Scientist: The target is a sulfotransferase family protein: MKYIFVAGAPGSKWSSVCKNIYYSDSIDQTDASEDREYWHDASGQLDLMHIGAYFDPGMEFGDFFDNINKYTKEECEVEFDRPFSGEGVRIIKSHVFAHHIDFLKDNWPDCPIVLVHRDNDACIGWWVRCGHFDITYPLYHKYYVNLKEMSKIIDDQNRDIVNAWKRYGGISPRDNRDLADILKINQPSEEYEQDYNLKDIGVKVI

The starting nanobody, numbered sequentially, is: EVQLVESGGGVVQPGGSLRLSCVASRIISSLEVVAWYRQTPGNQRDWLATIGRSDYILYADSVKGRFTVSRDNAKNTVYLQMNSLRPEDTALYYCRDYDTDYWGQGTLVTVSS

Co-folded model of the target and the binder:
């Protein structure tokens, strides 16, 4: 197992799901960088939103990720590996993976895909509460123009995630620590356990 | 049909340089995602480099730092600049257009003293 792929719509709390496993000793964490971390002040307190390679604005979008199914497995691995220099399993996450789940399964059948689903209205509500329309990163303004366009993006990605669940089935974690067991990786320290409500979030590993 | 023409191959000494060109015929409206490959007799084609939309660029480890891909949209042309050439770079070099999945005929590069 070289990769763990993660897909989830904007506002699905997919980053919290990723953080819940990121600090495992099984995971290559050399992609972490102050240049690729970013924070927002959604509640009057500075919260770390993302850690790792695909938290830099623009890496979740653009020619490569939007069109990933046009590239070969070898080309994809060059891009996926680019920010890493260590050993361990590499977490690769992108919103647009929701539209390319069959492509990922076909090219990396031995790599798990963590699918995160959250009701469309909850995704939109969380997006707004996090202040993401107020983020000054120019690339976000090109993709997240307004609530109507964001709602369509969320709807489309959630629909493709549910369709993948129907096609592939998958295993749902019972709690935050069960995810690492399903993925067959070492448990992260309990100090890194993320507080999110699994009742409002659907997670399956396929 | 789609036609791609590679040129710029030839004989060069080790350590030398060559620039290959991939030109699309008028049938192709634009080259947006183009890859370079090479092939030796009896072997599969090896991927070398890809230039995508907005000049996003990928390199295989074997050529990273020695080869540079670039594009001239006005000429509908993609280039492969090859530096520090080695005898193992001797091959037939192809470009591939990803939108049409067509290949050129190839241009031969020979690196020998």
């Amino acid at each position: 197992m070289k990769y763990i792929f993660v897909a989830g719509a904007p506002g699905s709390k997919w980053s919290s799901v990723c953080k819940n496993i990121y600090y495992s000793d099984s995971i290559d964490q050399t992609d972490a960088s102050e240049d690729r971390e970013y924070w927002h002040d959604a509640s009057g307190q500075l919260d770390l939103m993302h850690i790792g390679a695909y938290f830099d604005p623009g890496m979740e979008f653009g020619d490569f990720f939007d069109n990933i199914n046009k590239y070969t497995k070898e080309e994809c691995e060059v891009e996926f590996d680019r920010p890493f220099s260590g050993e361990g399993v590499r977490i690769i996450k992108s919103h647009v993976f929701a539209h390319h789940i069959d492509f990922l399964k076909d090219n990396w059948p031995d790599c798990p895909i963590v699918l995160v689903h959250r009701d469309n209205d909850a995704c939109i509500g969380w997006w707004v509460r996090c202040g993401h329309f107020d983020i000054t990163y120019p690339l976000y303004h090109k993709y997240y123009v307004n609530l109507k366009e964001m709602s369509k993006i969320i709807d489309d990605q959630n629909r493709d995630i549910v369709n993948a669940w129907k096609r592939y089935g998958g295993i749902s974690p019972r709690d935050n620590r069960d995810l690492a067991d399903i993925l067959k990786i070492n448990q992260p320290s309990e100090e890194y356990e993320q507080d999110y409500n699994l009742k409002d979030i659907g997670v399956k590993v396929i | 049909e789609v036609q791609l023409v590679e040129s710029g191959g030839g004989v060069v000494q080790p350590g030398g340089s060559l620039r290959l060109s991939c030109v699309a015929s008028r049938i192709i409206s634009s080259l947006e995602v183009v890859a370079w490959y090479r092939q030796t007799p009896g072997n599969q084609r090896d991927w070398l480099a890809t230039i995508g939309r907005s000049d996003y660029i990928l390199y295989a480890d074997s050529v990273k730092g020695r080869f540079t891909v670039s594009r001239d949209n006005a000429k509908n042309t993609v280039y492969l600049q090859m530096n520090s050439l080695r005898p193992e770079d001797t091959a037939l070099y192809y470009c591939r257009d990803y939108d049409t999945d067509y290949w050129g005929q190839g241009t031969l590069v020979t690196v020998s003293s």

Colleague: All structures and binding outcomes here are computed, with no experiment behind them.

Scientist: In the first trial, is Val33Tyr + Arg53Ser in the binder predicted to raise affinity?

Colleague: No, predicted affinity falls sharply. In the starting design, our template, Val33 of CDR1 rests against the target's Tyr71, and Arg53 of CDR2 forms a salt bridge with its Asp63. The variant has no reliable pose. Tyrosine may crowd the site, and serine cannot keep the charge pairing, but either could be responsible.

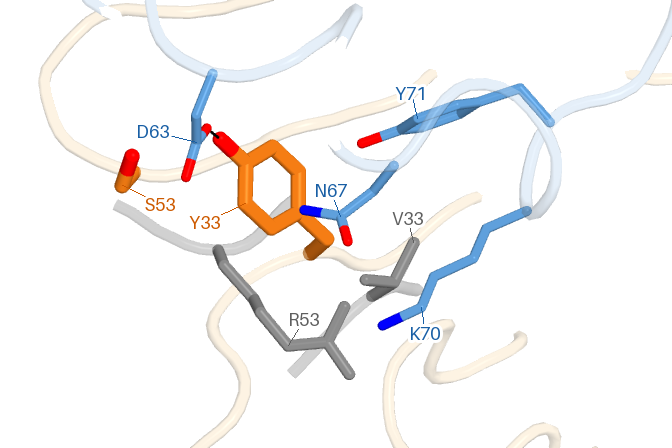
Val33Tyr + Arg53Ser near the target's Asp63 and Tyr71, with old side chains gray, new ones orange and target residues blue. Each close-up shows one of several predicted models, with close polar atoms joined by dashes; only those that persist from model to model count as bonds in the text.

Scientist: Describe the predicted binding consequence of Arg53Lys + Tyr98Phe or two.

Colleague: Steep decline. Tyr98 in CDR3 lies against the target's Lys70, Tyr71 and Glu75, hydrogen-bonding to that glutamate. Phenylalanine lacks the hydroxyl for this bond, while lysine keeps the charge at 53 but changes its reach. No dependable pose emerges to separate the effects.

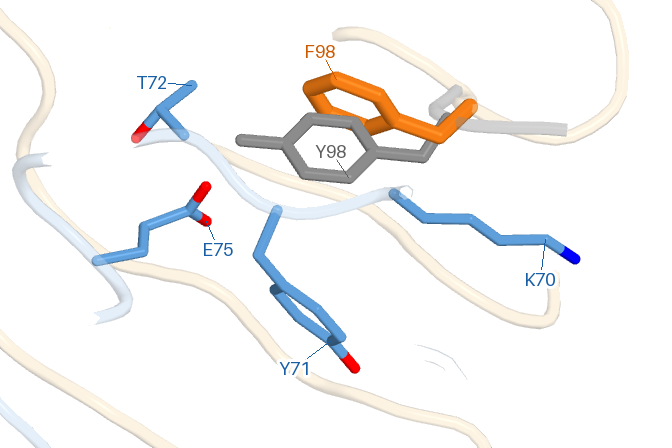
Tyr98Phe laid onto the template's pose, near the target's Lys70, Tyr71 and Glu75.

Scientist: Is Tyr56Asn expected to be affinity-enhancing or affinity-reducing?

Colleague: Expected to be strongly reducing. Tyr56 in CDR2 touches the target's Phe64 and Glu79 and hydrogen-bonds to the latter. With asparagine, the binder cannot be placed confidently. It is polar too, but probably too short to stand in for the ring and its hydroxyl.

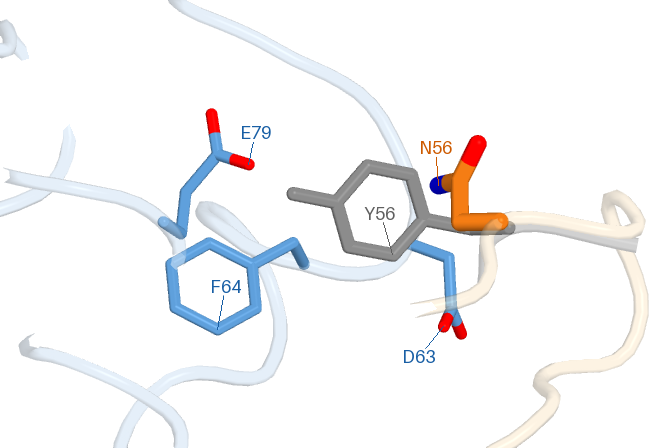
Tyr56Asn laid onto the template's pose, near the target's Phe64 and Glu79.

Scientist: Is Tyr98Arg a gain-of-affinity substitution?

Colleague: Yes, predicted affinity improves, and this becomes the template. Arginine replaces tyrosine's hydrogen bond to the target's Glu75 with a salt bridge, and also bonds to the backbone of its Lys70. A long, positive hydrogen-bond donor seems well suited to bridging these partners. The binder's Thr50 and Leu58 also gain packing against the target's Glu75 and Tyr71, respectively.

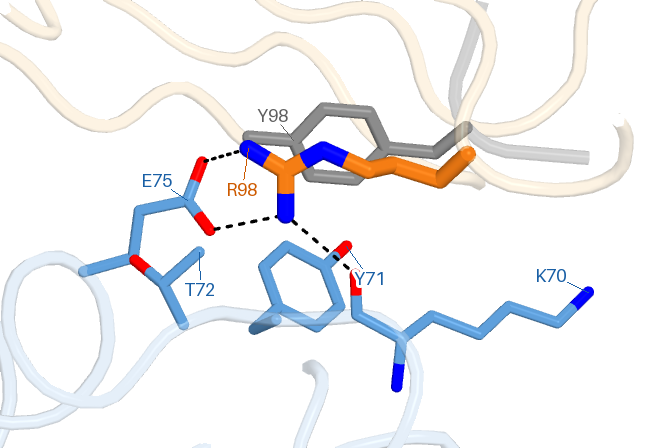
Tyr98Arg beside the target's Lys70 and Glu75.

Scientist: How would you sum up the predicted effect of Gly52Leu + Tyr56Phe?

Colleague: A large decline. In this template, Tyr56 hydrogen-bonds to the target's Glu79 and Arg82. Phenylalanine loses both bonds, touching only the target's Phe64. Leucine at 52 in CDR2 reaches the target's Asp63 and Tyr71, and the binder's Ser54 gains a bond to Asp63, but its Val33 and Thr50 come away from Tyr71. The new contacts apparently cannot offset the losses.

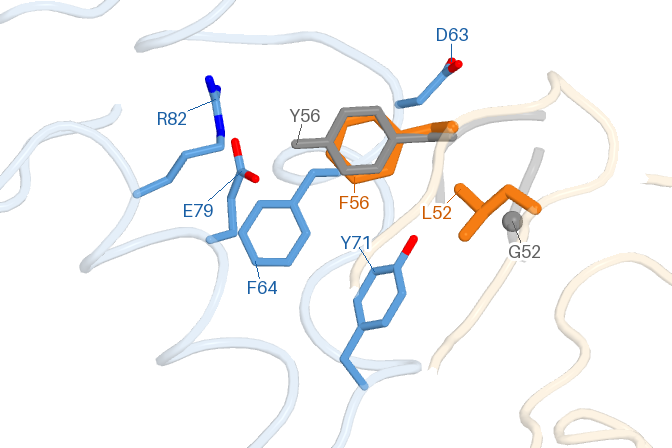
Gly52Leu + Tyr56Phe near the target's Asp63, Tyr71, Glu79 and Arg82.

Scientist: Should we expect Tyr56Phe + Leu58Tyr to enhance or reduce affinity?

Colleague: Expect a marked reduction. Leu58 in CDR2 nestles against the target's Phe64, Tyr71 and Glu75. Tyrosine may be too bulky there, and position 56 again loses its hydroxyl. No convincing pose remains.

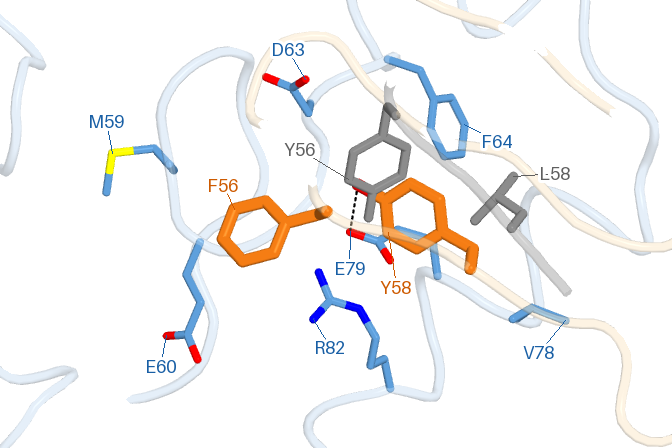
Tyr56Phe + Leu58Tyr near the target's Phe64, Glu79 and Arg82.

Scientist: Does Ser54Ala + Asp99Gly bring a predicted gain in affinity?

Colleague: No, it lowers predicted affinity. Ser54 in CDR2 only grazes the target's Asp63, while Asp99 in CDR3 forms a salt bridge with its Lys70. Neither replacement holds a contact. The lost bridge may matter, although glycine could also loosen the loop.

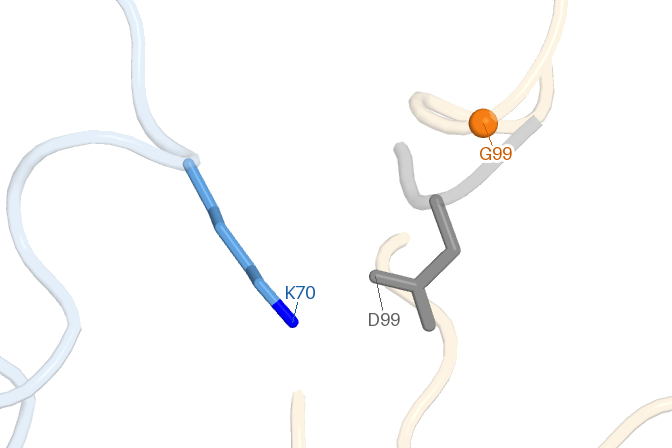
Asp99Gly beside the target's Lys70.

Scientist: Briefly, what is the predicted consequence of Thr50Arg + Asp99Glu?

Colleague: A severe decline. Thr50 in CDR2 fits against the target's Tyr71 and hydrogen-bonds to its Glu75. Arginine complements that charge but may not fit in threonine's space, while glutamate lengthens the partner of the target's Lys70. With the pose uncertain, neither can be singled out.

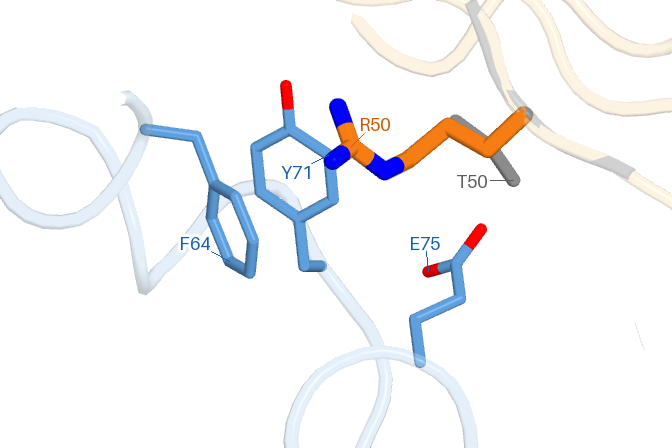
Thr50Arg laid onto the template's pose, near the target's Phe64, Tyr71 and Glu75.

Scientist: Is Ser30Arg + Val33Ile expected to be enhancing or reducing?

Colleague: Expected to be enhancing, and both substitutions enter the template. Isoleucine keeps valine's contact with the target's Tyr71 and extends to its Lys70, while the binder's Leu58 picks up the target's Glu79. Position 30 in CDR1 makes no lasting contact before or after. A little more hydrophobic bulk at 33 is a plausible explanation, though it is not tested alone.

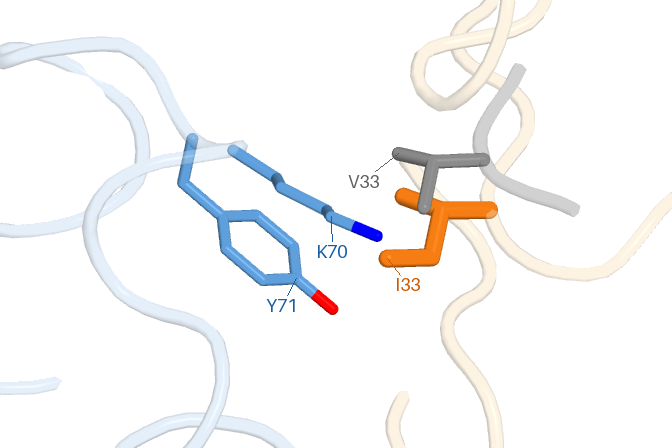
Val33Ile beside the target's Lys70 and Tyr71.

Scientist: Is Leu58Asn a gain-of-affinity substitution?

Colleague: No, predicted affinity drops steeply. Leucine here lies against the target's Tyr71, Glu75, Val78 and Glu79, and asparagine yields no trustworthy pose. Their shapes are similar, which suggests that leucine's nonpolar surface matters. Even glutamates offer carbon stems to pack against.

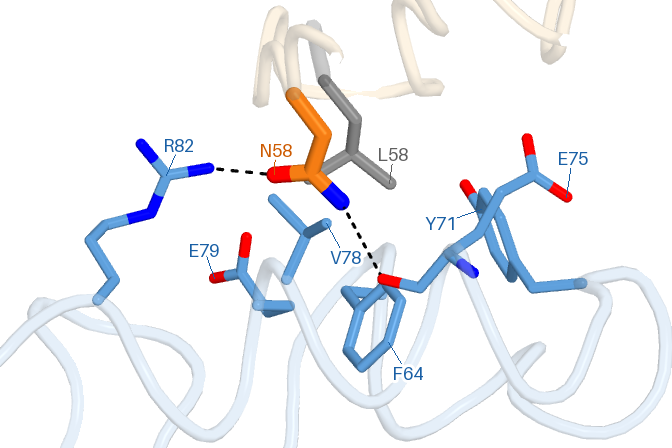
Leu58Asn near the target's Tyr71, Glu75, Val78 and Glu79.

Scientist: Give the predicted consequence of Gly52Asn + Arg53Glu.

Colleague: Improvement. The template takes both. Glycine scarcely reaches the target's Tyr71, whereas asparagine hydrogen-bonds to it. Arg53, in this template, bonds to the target's Asn67 but sits near its positive Lys70. Glutamate removes that like-charge pairing and only brushes the target. Either change could help, and the gain comes despite the binder's Asp99 losing its salt bridge.

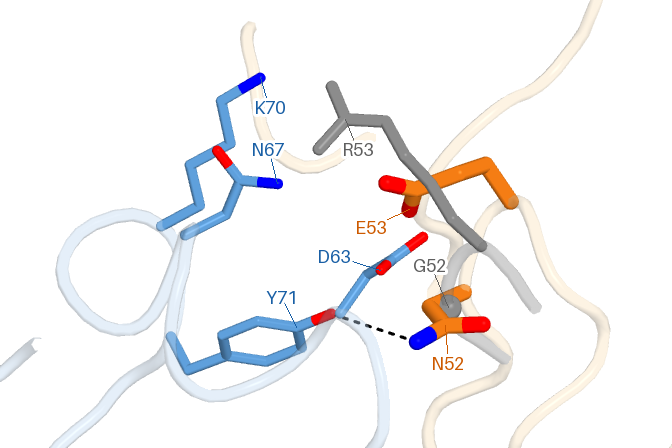
Gly52Asn + Arg53Glu near the target's Asn67, Lys70 and Tyr71.

Scientist: Is Glu53Tyr + Tyr56Arg expected to enhance affinity or reduce it?

Colleague: Expected to reduce it. Tyrosine at 53 finds no stable contact. Arginine at 56 forms a salt bridge with the target's Glu79 but brings positive charge close to its Arg82. Tyrosine's neutral hydroxyl can bond to both, which probably suits this mixed-charge spot better.

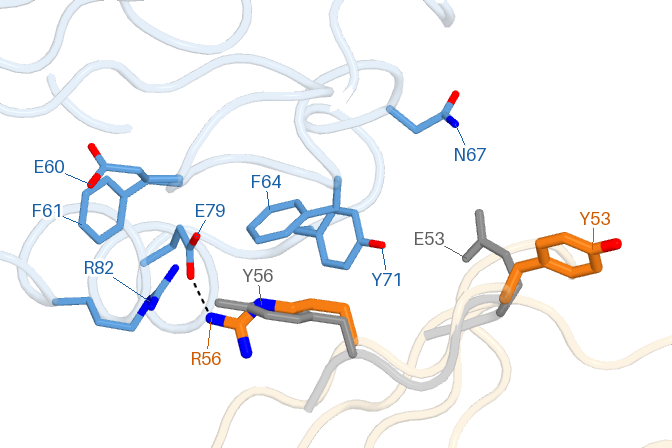
Glu53Tyr + Tyr56Arg near the target's Asn67, Glu79 and Arg82.

Scientist: Does Thr50Met + Leu58Tyr raise predicted affinity?

Colleague: No, predicted affinity is far lower, and the binder has no well-defined pose. Methionine cannot reproduce threonine's hydrogen bond to the target's Glu75, and tyrosine puts a ring where leucine fits against its Phe64, Glu75 and Glu79. Both may disturb the same patch.

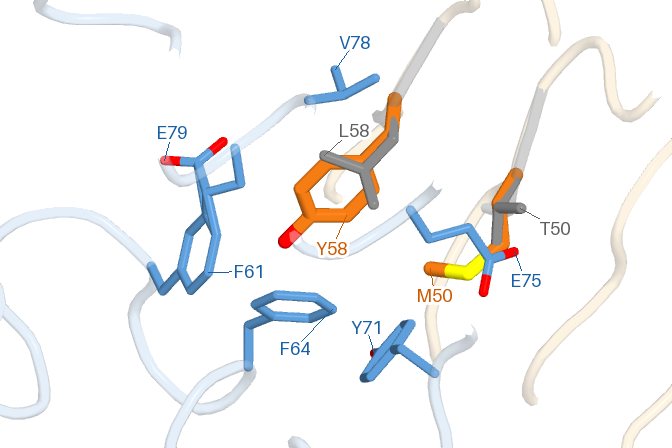
Thr50Met + Leu58Tyr laid onto the template's pose, near the target's Phe64, Glu75 and Glu79.

Scientist: In short, what is predicted for Thr50Gly + Leu58Phe?

Colleague: A large decline, with no reliable pose. Glycine gives up the packing and hydrogen bond to the target's Glu75. Phenylalanine keeps position 58 hydrophobic, but its flat ring may fit less well than branched leucine. The pair does not reveal which costs more.

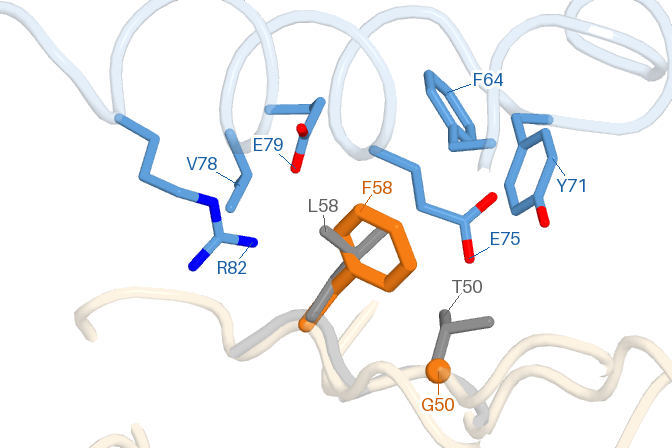
Thr50Gly + Leu58Phe near the target's Phe64, Glu75 and Glu79.

Scientist: Which way is Glu53Val + Ser54Arg expected to move affinity?

Colleague: It is expected to be reducing. Valine loses glutamate's light touch on the target's Asn67 and Tyr71, while arginine at 54 gains packing and a salt bridge with its Asp63. These contacts do not readily explain the decline.

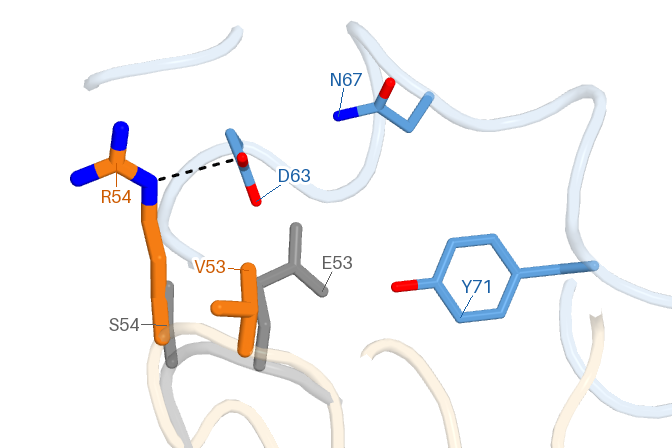
Glu53Val + Ser54Arg near the target's Asp63, Asn67 and Tyr71.

Scientist: Is Ile33Tyr + Leu58Lys predicted to gain affinity?

Colleague: No, predicted affinity falls greatly, and the pose becomes uncertain. Tyrosine may overfill isoleucine's place against the target's Lys70 and Tyr71. Lysine might seem suited to the target's Glu75 and Glu79, but it puts a charge where leucine meets its Phe64.

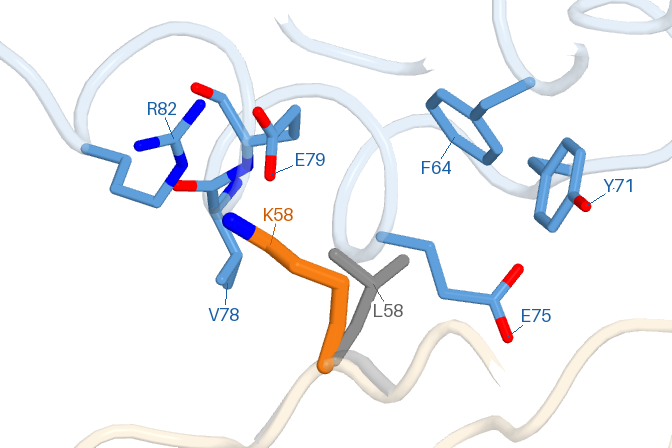
Leu58Lys laid onto the template's pose, near the target's Phe64, Glu75 and Glu79.

Scientist: Describe the predicted consequence of Leu58Gln or two.

Colleague: Steep decline. Glutamine still touches the target's Phe64, Glu75 and Glu79, and adds hydrogen bonds to its Glu79 and the backbone of Glu75. The contacts alone do not account for the loss. Perhaps the new bonds fail to repay the cost of taking an amide out of water.

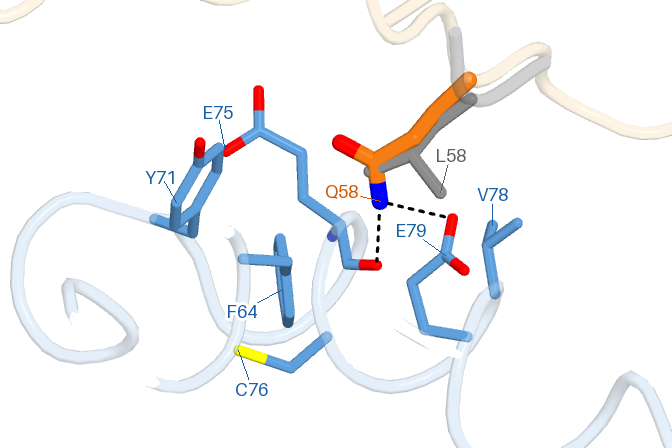
Leu58Gln near the target's Phe64, Glu75 and Glu79.

Scientist: Which design is best overall?

Colleague: The template carrying Ser30Arg + Val33Ile + Gly52Asn + Arg53Glu + Tyr98Arg. It has a confidently modelled interface and is predicted to bind far better than the start: EVQLVESGGGVVQPGGSLRLSCVASRIISRLEIVAWYRQTPGNQRDWLATINESDYILYADSVKGRFTVSRDNAKNTVYLQMNSLRPEDTALYYCRDRDTDYWGQGTLVTVSS

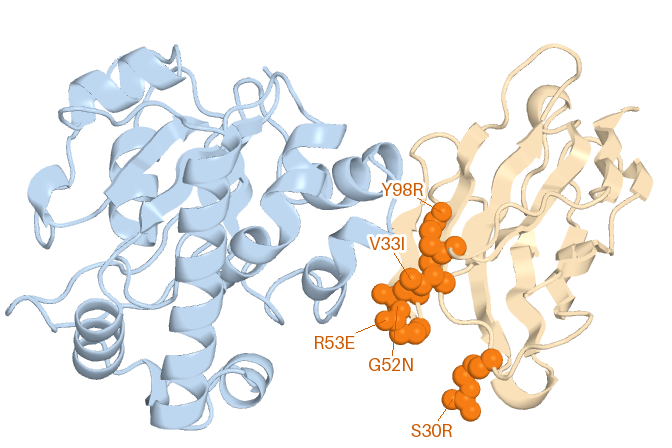
The final complex, with the target pale blue, the binder pale orange and side chains that differ from the start as orange spheres.

Scientist: What does this target want from a binder?

Colleague: The predictions favor a binder gathered around the target's helical Glu75, with Arg98 supplying a salt bridge and Thr50 and framework Trp47 supplying hydrogen bonds. Trp47, never varied, also covers the target's Glu74 and Val78. Arginine at 98 is the one gain traced to a single substitution.

At the target's Lys70 and Tyr71, they favor a modest aliphatic side chain, Ile33, and a small polar one, Asn52, alongside Glu53, though each arrives as part of a pair. Position 56 does best with tyrosine, whose hydroxyl reaches the target's Glu79 and Arg82. Position 58 does best with leucine against the target's Phe64 and neighboring glutamates.

They argue against polar replacements at 58 and shortening 56. Evidence from paired substitutions also discourages aromatic rings at 33 or 58, replacing Thr50, and removing the hydroxyl or adding positive charge at 56. An extra hydrogen bond or salt bridge does not by itself ensure better predicted binding.